Mutational analysis of a nanobody against a Chitinophagaceae nucleotidyltransferase domain-containing protein

Target sequence: MDNRVAQIAKEYKTNLQQIYGNELAELVLFGSHARGDYHEESDIDFAIVLHSPDTRASAELIKTSPLSSRLSIKYGVAISSLPVALHKKQTSMLGVYREIRKDGITI

Starting nanobody sequence: QVQLQESGGGLVQPGGSLRLSCAASGSLLRILKMGWYRQPPGKQREWVATIVINGKINYADSVKGRFAISRDNAKNTVYLQMNDLKPEDTAVYYCNARLPGIRSWGQGTQVTVSS

A model of the two together, with the target as the first chain:
Amino acid sequence: MDNRVAQIAKEYKTNLQQIYGNELAELVLFGSHARGDYHEESDIDFAIVLHSPDTRASAELIKTSPLSSRLSIKYGVAISSLPVALHKKQTSMLGVYREIRKDGITI
Amino acid sequence: QVQLQESGGGLVQPGGSLRLSCAASGSLLRILKMGWYRQPPGKQREWVATIVINGKINYADSVKGRFAISRDNAKNTVYLQMNDLKPEDTAVYYCNARLPGIRSWGQGTQVTVSS
């Protein structure tokens, strides 16, 4: 994993822990940076895994958008996130969740 | 949900110029990155230029020095100034926006470079 991406991931997790506390189950890097096939224009993709079974992705995106924007400004890269309930991350057959389970890097 | 509206395409002679615009509306989330892609006749869509929320700009090698991307934050609008146009620049040009968890595309605007 690129040193810059590792720095971003650490900072993102620290701030997410402040927002979510114990509700944050894990932060998972996925996509091209997790697979190693990224290029200069690649986004940085994270799954924000939350314990609540009632997690609504749209609400969590709104809640975390100021953080995503601040770090995207600081590092000059689009930092994108996918909020998801832990049980859905573990069991969903949707392609993105299968990718996260297969190639994801827990931070 | 963000809606993207491209404009500014048309017919131009080789060596000419066009300015494309892409206005974004309806977004509840901050736009992290906007860019232009193009699909030449019979070819796959290809990346042209990107501007990130902090102002960082990147270009495909084929357009460097000829194209300039810019942004007007007050209007939520991105522009592509295309100079020294060549027949190989003929394509449908698509605007793209990246938001947290969301990627959105415009409908495209035709650019034709022909004598």

The target site combines a helical face running from Leu61 to Ile73, a turn at Gly76 to Ala78 leading into a strand, and an acidic patch around Glu41 and Asp43. All mutations are in the binder, and each chain is numbered sequentially rather than by an antibody scheme. The structures and binding changes described here are computational predictions, not experimental observations.

Trial 1. The mutations p.Leu32Val and p.Ile53Tyr shorten a CDR1 residue resting on target Ser69 and Ala78 and enlarge a CDR2 residue resting on target Ser72 and Ile73. The variant is predicted to bind far more weakly than the starting design. No reliable complex emerges, perhaps because one or both replacements fit the helix poorly.

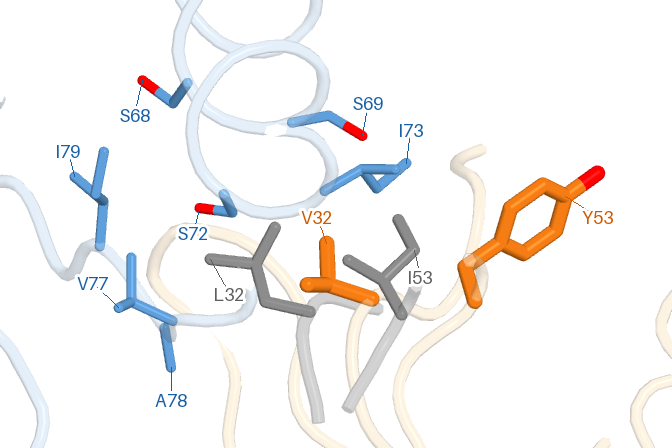
Mutations p.Leu32Val and p.Ile53Tyr near target Ser69, Ser72, Ile73 and Ala78, with old side chains gray, new ones orange and target residues blue. Here and below, any dashes link polar atoms that lie close in one sampled model; the description keeps to bonds found in a majority of the models.

Trial 2. In p.Arg30Ile and p.Lys56Ser, the arginine lies against target Ser69 and the lysine grazes target Gly76. With these mutations, engagement will likely be greatly impaired. The binder's placement becomes uncertain; shedding two positive charges may reduce attraction to a partly acidic site.

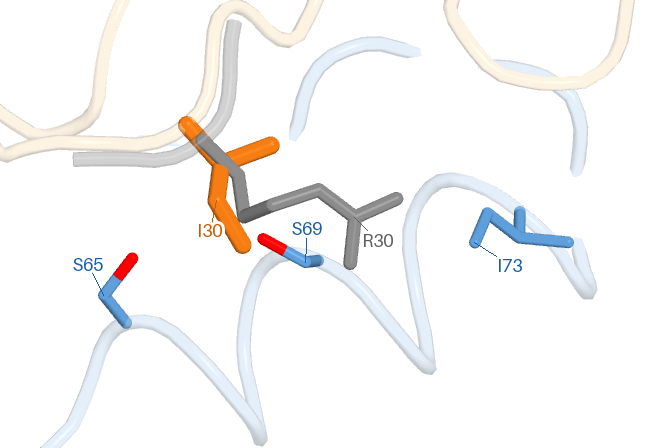
Mutation p.Arg30Ile near target Ser65, Ser69 and Ile73.

Trial 3. The pair p.Leu29Glu and p.Arg103Asn replaces a leucine touching target Leu61 and Ile62 and a CDR3 arginine salt-bridged to target Asp43. Modelled binding falls steeply, with no dependable pose. A charge against hydrophobic residues and a missing ion pair could each contribute.

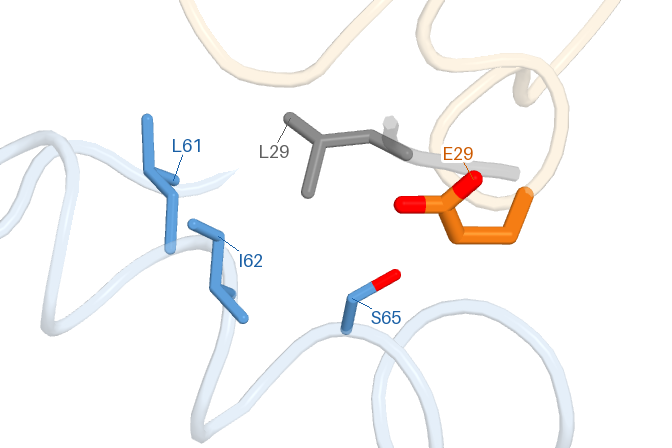
Mutation p.Leu29Glu, overlaid on the earlier pose, near target Leu61 and Ile62.

Trial 4. Still on the starting design, p.Asn58Ser and p.Leu99Asp replace an asparagine lying against target Glu41 and a leucine skimming target Ser80. The variant is predicted to bind more tightly and becomes the best design so far. Ser58 only brushes target Glu40, and Asp99 has no lasting partner. However, binder Pro100 now meets target Ser65 and Ser68 and forms a backbone-to-backbone hydrogen bond with target Ser81. This apparent resettling of CDR3 may outweigh the loss of salt bridges from Arg98 to target Asp45 and Arg103 to target Asp43, and of Gly101's backbone hydrogen bond to target Ser80. Neither mutation can be credited alone.

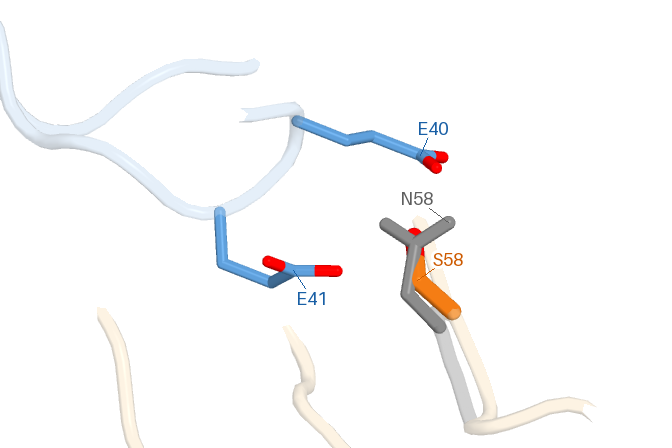
Mutation p.Asn58Ser near target Glu40 and Glu41.

Trial 5. Next, p.Leu29Met and p.Arg30Asn alter CDR1, where Leu29 contacts target Leu61 and Ile62 and Arg30 now scarcely reaches target Ser69. Engagement is expected to be enhanced, and both mutations join Ser58 and Asp99 in the best design so far. Met29 keeps the leucine's contacts and adds target Ser65, while Asn30 sits against target Ser69 and hydrogen-bonds to it. A flexible hydrophobic chain beside a short amide plausibly suits this partly polar helix. In this design, Ser58 also hydrogen-bonds to target Glu41, and Arg103 again pairs with target Asp43.

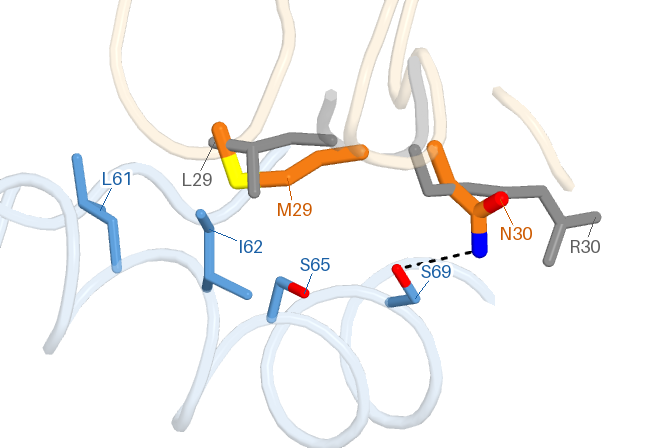
Mutations p.Leu29Met and p.Arg30Asn near target Leu61, Ile62, Ser65 and Ser69.

Trial 6. The mutations p.Ile53Gln and p.Arg103Tyr replace the isoleucine on target Ser72 and Ile73 and the arginine paired with target Asp43. Relative to the best design so far, computed binding drops sharply. No clear arrangement is found; glutamine may pack less well, and tyrosine cannot form the salt bridge.

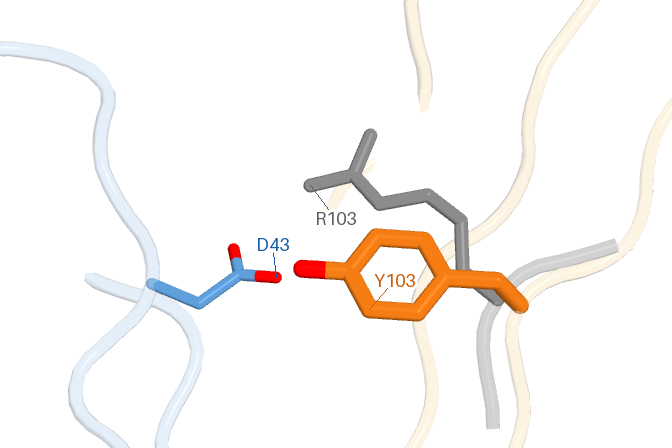
Mutation p.Arg103Tyr, overlaid on the earlier pose, near target Asp43.

Trial 7. With p.Ile53Lys and p.Gly101Thr, the same isoleucine changes alongside a glycine lightly touching target Leu61 and Ser81. Predicted binding is much weaker, and the interface is unresolved. Lysine may bring an unfavorable charge against target Ile73, or threonine may crowd CDR3.

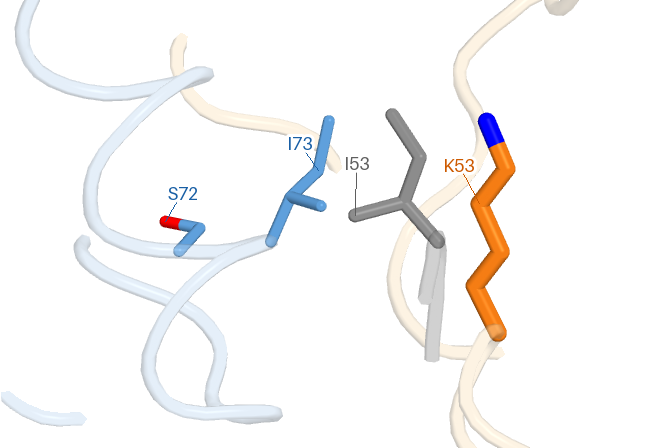
Mutation p.Ile53Lys near target Ser72 and Ile73.

Trial 8. The pair p.Asn54Arg and p.Ser58Thr changes two hydrogen-bonding residues: Asn54 rests on target Ile73 and bonds to its backbone, while Ser58 bonds to target Glu41. Engagement will likely be severely impaired. No trustworthy pose remains. Arginine may be too long for the backbone bond, and threonine's extra methyl could misdirect its hydroxyl.

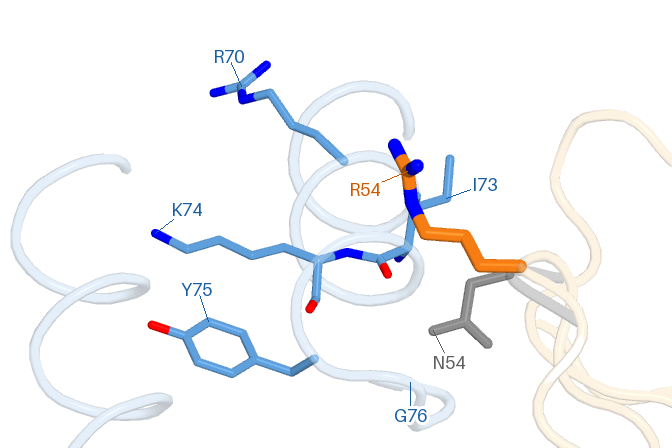
Mutation p.Asn54Arg, overlaid on the earlier pose, near target Arg70, Ile73 and Lys74.

Trial 9. In p.Met29Leu and p.Asn30Ile, the methionine spans target Leu61, Ile62 and Ser65, and the asparagine bonds to target Ser69. Modelled binding moves downward. Leu29 retains target Leu61 and Ile62 but loses Ser65, and Ile30 touches target Ser69 without a hydrogen bond. These losses probably explain the decline, although their shares cannot be separated.

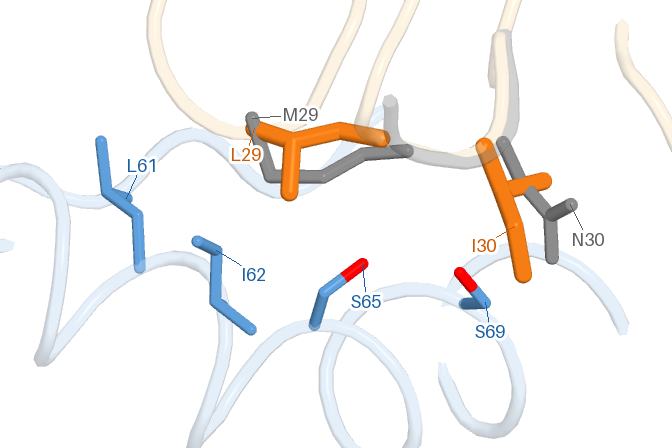
Mutations p.Met29Leu and p.Asn30Ile near target Leu61, Ile62, Ser65 and Ser69.

Trial 10. The mutations p.Asn30Glu and p.Asn54Leu replace the amides bonded to target Ser69 and the target Ile73 backbone, respectively. The variant is predicted to bind far more weakly, without a settled orientation. Leucine's side chain cannot hydrogen-bond, and the longer, charged glutamate may suit the serine less well.

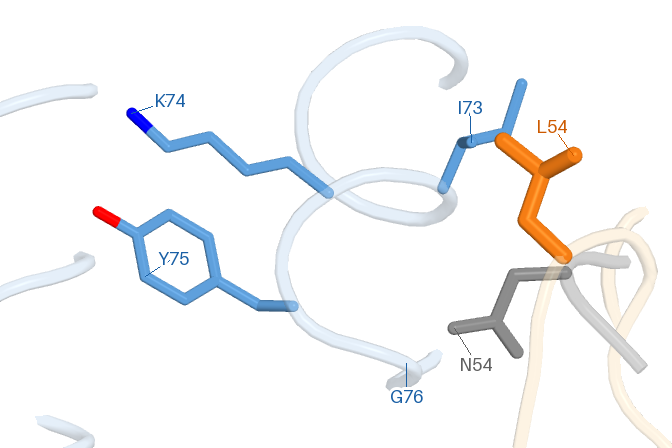
Mutation p.Asn54Leu, overlaid on the earlier pose, near target Ile73 to Gly76.

Trial 11. Here p.Ile53Asn changes the contact with target Ser72 and Ile73, while p.Arg98Thr replaces an arginine that salt-bridges target Asp43 and touches target Ser80. Engagement is expected to be greatly impaired. New contacts cannot be assigned, but losing hydrophobic packing and an ion pair is a plausible cause.

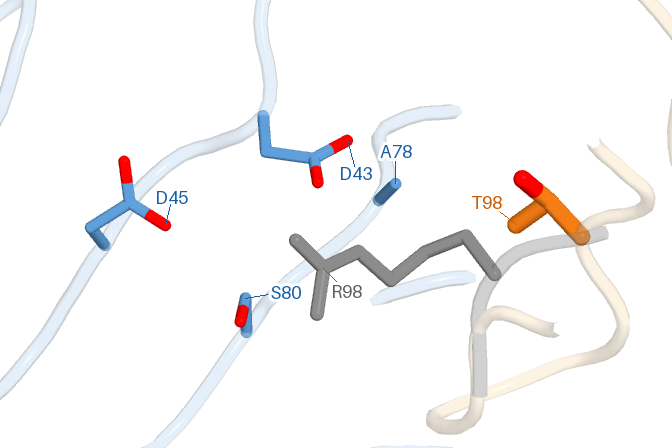
Mutation p.Arg98Thr near target Asp43, Asp45 and Ser80.

Trial 12. The pair p.Ile53Val and p.Gly101Ser trims the residue on target Ser72 and Ile73 and adds a small side chain near target Leu61 and Ser81. Computed binding falls a long way, leaving no reliable pose. The earlier contacts do not readily explain so large an effect from such modest changes.

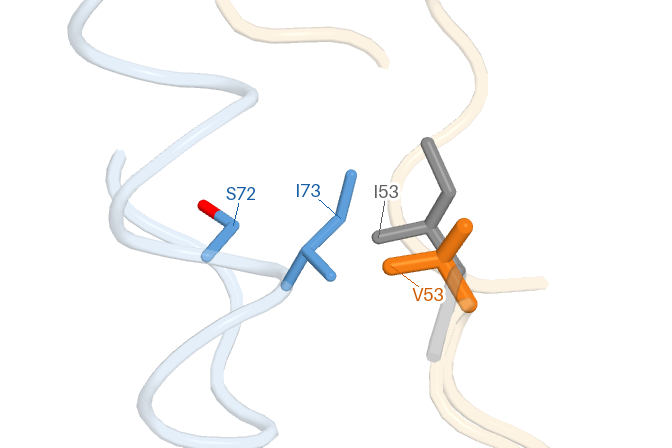
Mutation p.Ile53Val near target Ser72 and Ile73.

Trial 13. With p.Arg98Glu and p.Gly101Tyr, the charge facing target Asp43 reverses, and the glycine beside target Leu61 and Ser81 becomes aromatic. Predicted binding is much weaker, and the complex is poorly defined. Repulsion from the acidic patch and crowding by the ring are both possible.

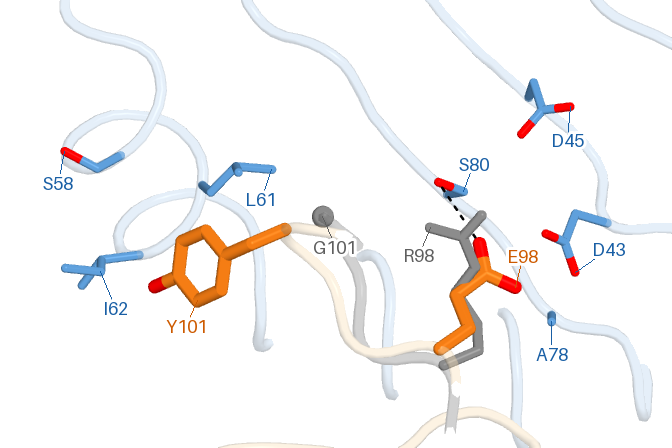
Mutations p.Arg98Glu and p.Gly101Tyr near target Asp43, Asp45, Leu61 and Ser80.

Trial 14. The mutations p.Val52Leu and p.Gly101Ile enlarge the valine lying on target Gly76 and Val77 and the glycine near target Leu61 and Ser81. Engagement will likely suffer greatly. The binder finds no convincing position, suggesting limited room at one or both sites.

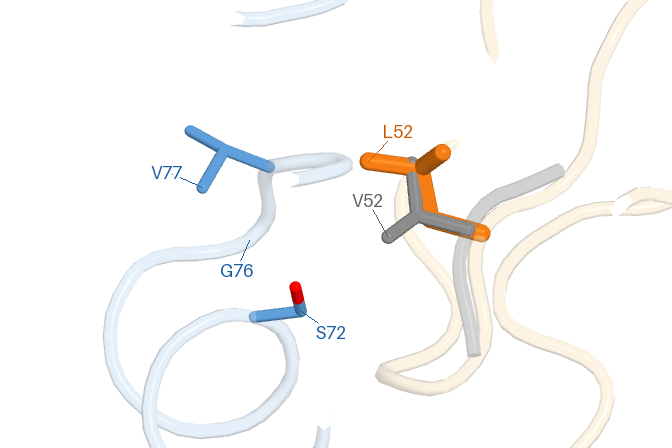
Mutation p.Val52Leu near target Ser72, Gly76 and Val77.

Trial 15. In p.Leu32Val and p.Arg98Thr, the leucine now contacts target Ser69, Ser72 and Ala78, and the arginine contacts target Asp43 and Ser80. Modelled binding declines sharply, with no secure pose. The shorter side chains may fail to reach their partners.

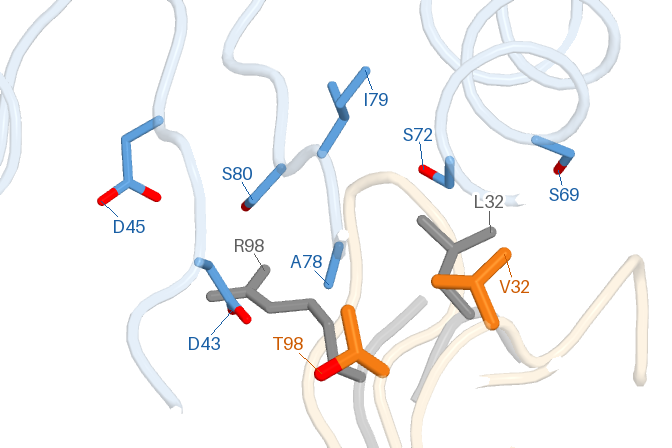
Mutations p.Leu32Val and p.Arg98Thr near target Asp43, Ser69, Ala78 and Ser80.

Trial 16. The pair p.Asn54Tyr and p.Arg98Tyr places rings where the binder bonds to the target Ile73 backbone and pairs with target Asp43. The variant is predicted to bind far more weakly. Its contacts are uncertain, but bulky, neutral tyrosine probably reproduces neither interaction.

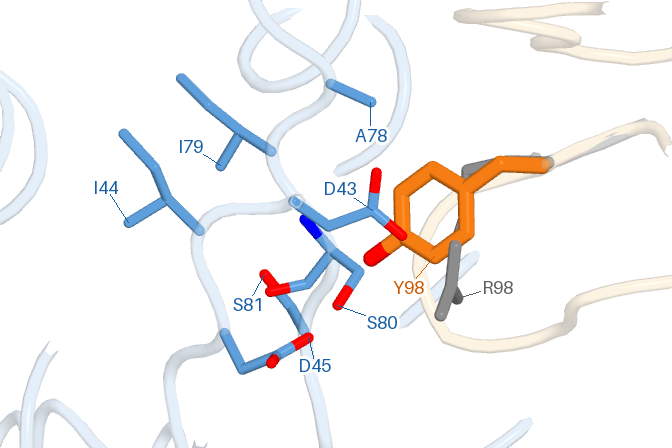
Mutation p.Arg98Tyr, overlaid on the earlier pose, near target Asp43, Asp45 and Ser80.

Trial 17. Next, p.Val52Met and p.Ile53Val lengthen the residue on target Gly76 and Val77 and shorten its neighbor on target Ser72 and Ile73. Engagement is expected to be severely impaired, and no dependable interface forms. Both remain hydrophobic, so shape appears to matter here.

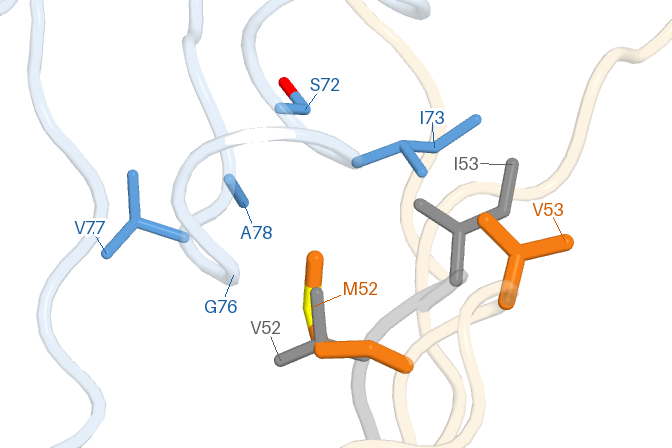
Mutations p.Val52Met and p.Ile53Val near target Ser72, Ile73, Gly76 and Val77.

Trial 18. The mutations p.Val52Lys and p.Ile53Thr bring a charge to the contact with target Gly76 and Val77 and a hydroxyl to that with target Ser72 and Ile73. Computed binding drops steeply, and the pose is unresolved. Poor fit and the cost of burying polar groups may both contribute.

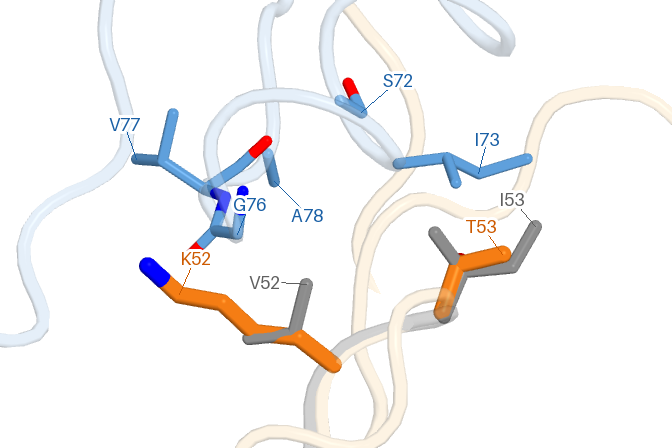
Mutations p.Val52Lys and p.Ile53Thr, overlaid on the earlier pose, near target Ser72, Ile73, Gly76 and Val77.

The best design overall comes from trial 5 and carries p.Leu29Met, p.Arg30Asn, p.Asn58Ser and p.Leu99Asp. It is predicted to bind far better than the starting nanobody, through a confidently modelled interface.

Final sequence: QVQLQESGGGLVQPGGSLRLSCAASGSLMNILKMGWYRQPPGKQREWVATIVINGKISYADSVKGRFAISRDNAKNTVYLQMNDLKPEDTAVYYCNARDPGIRSWGQGTQVTVSS

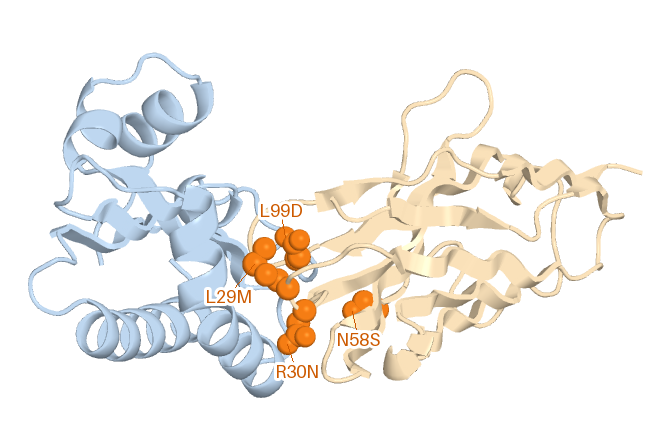
The final complex, with the target pale blue, the binder pale orange and side chains that differ from the start as orange spheres.

Along the target helix and turn, the predictions favor closely fitted hydrophobic side chains, binder Met29, Leu32, Val52 and Ile53, together with short amides: Asn30 for target Ser69 and Asn54 for the target Ile73 backbone. At the acidic patch, they favor positive binder Lys33, Arg98 and Arg103 around target Asp43, with Trp47 and a small, polar Ser58 at target Glu41. In CDR3, the preferred design has Asp99 and Gly101 flanking Pro100, which contacts both the target helix and strand.

The predictions disfavor combinations that resize binder positions 32, 52 or 53, make 52 or 53 polar, replace Asn30 or Asn54, remove the CDR3 positive charges, or add a side chain at 101. Because every trial changes two residues, these individual preferences remain inferences.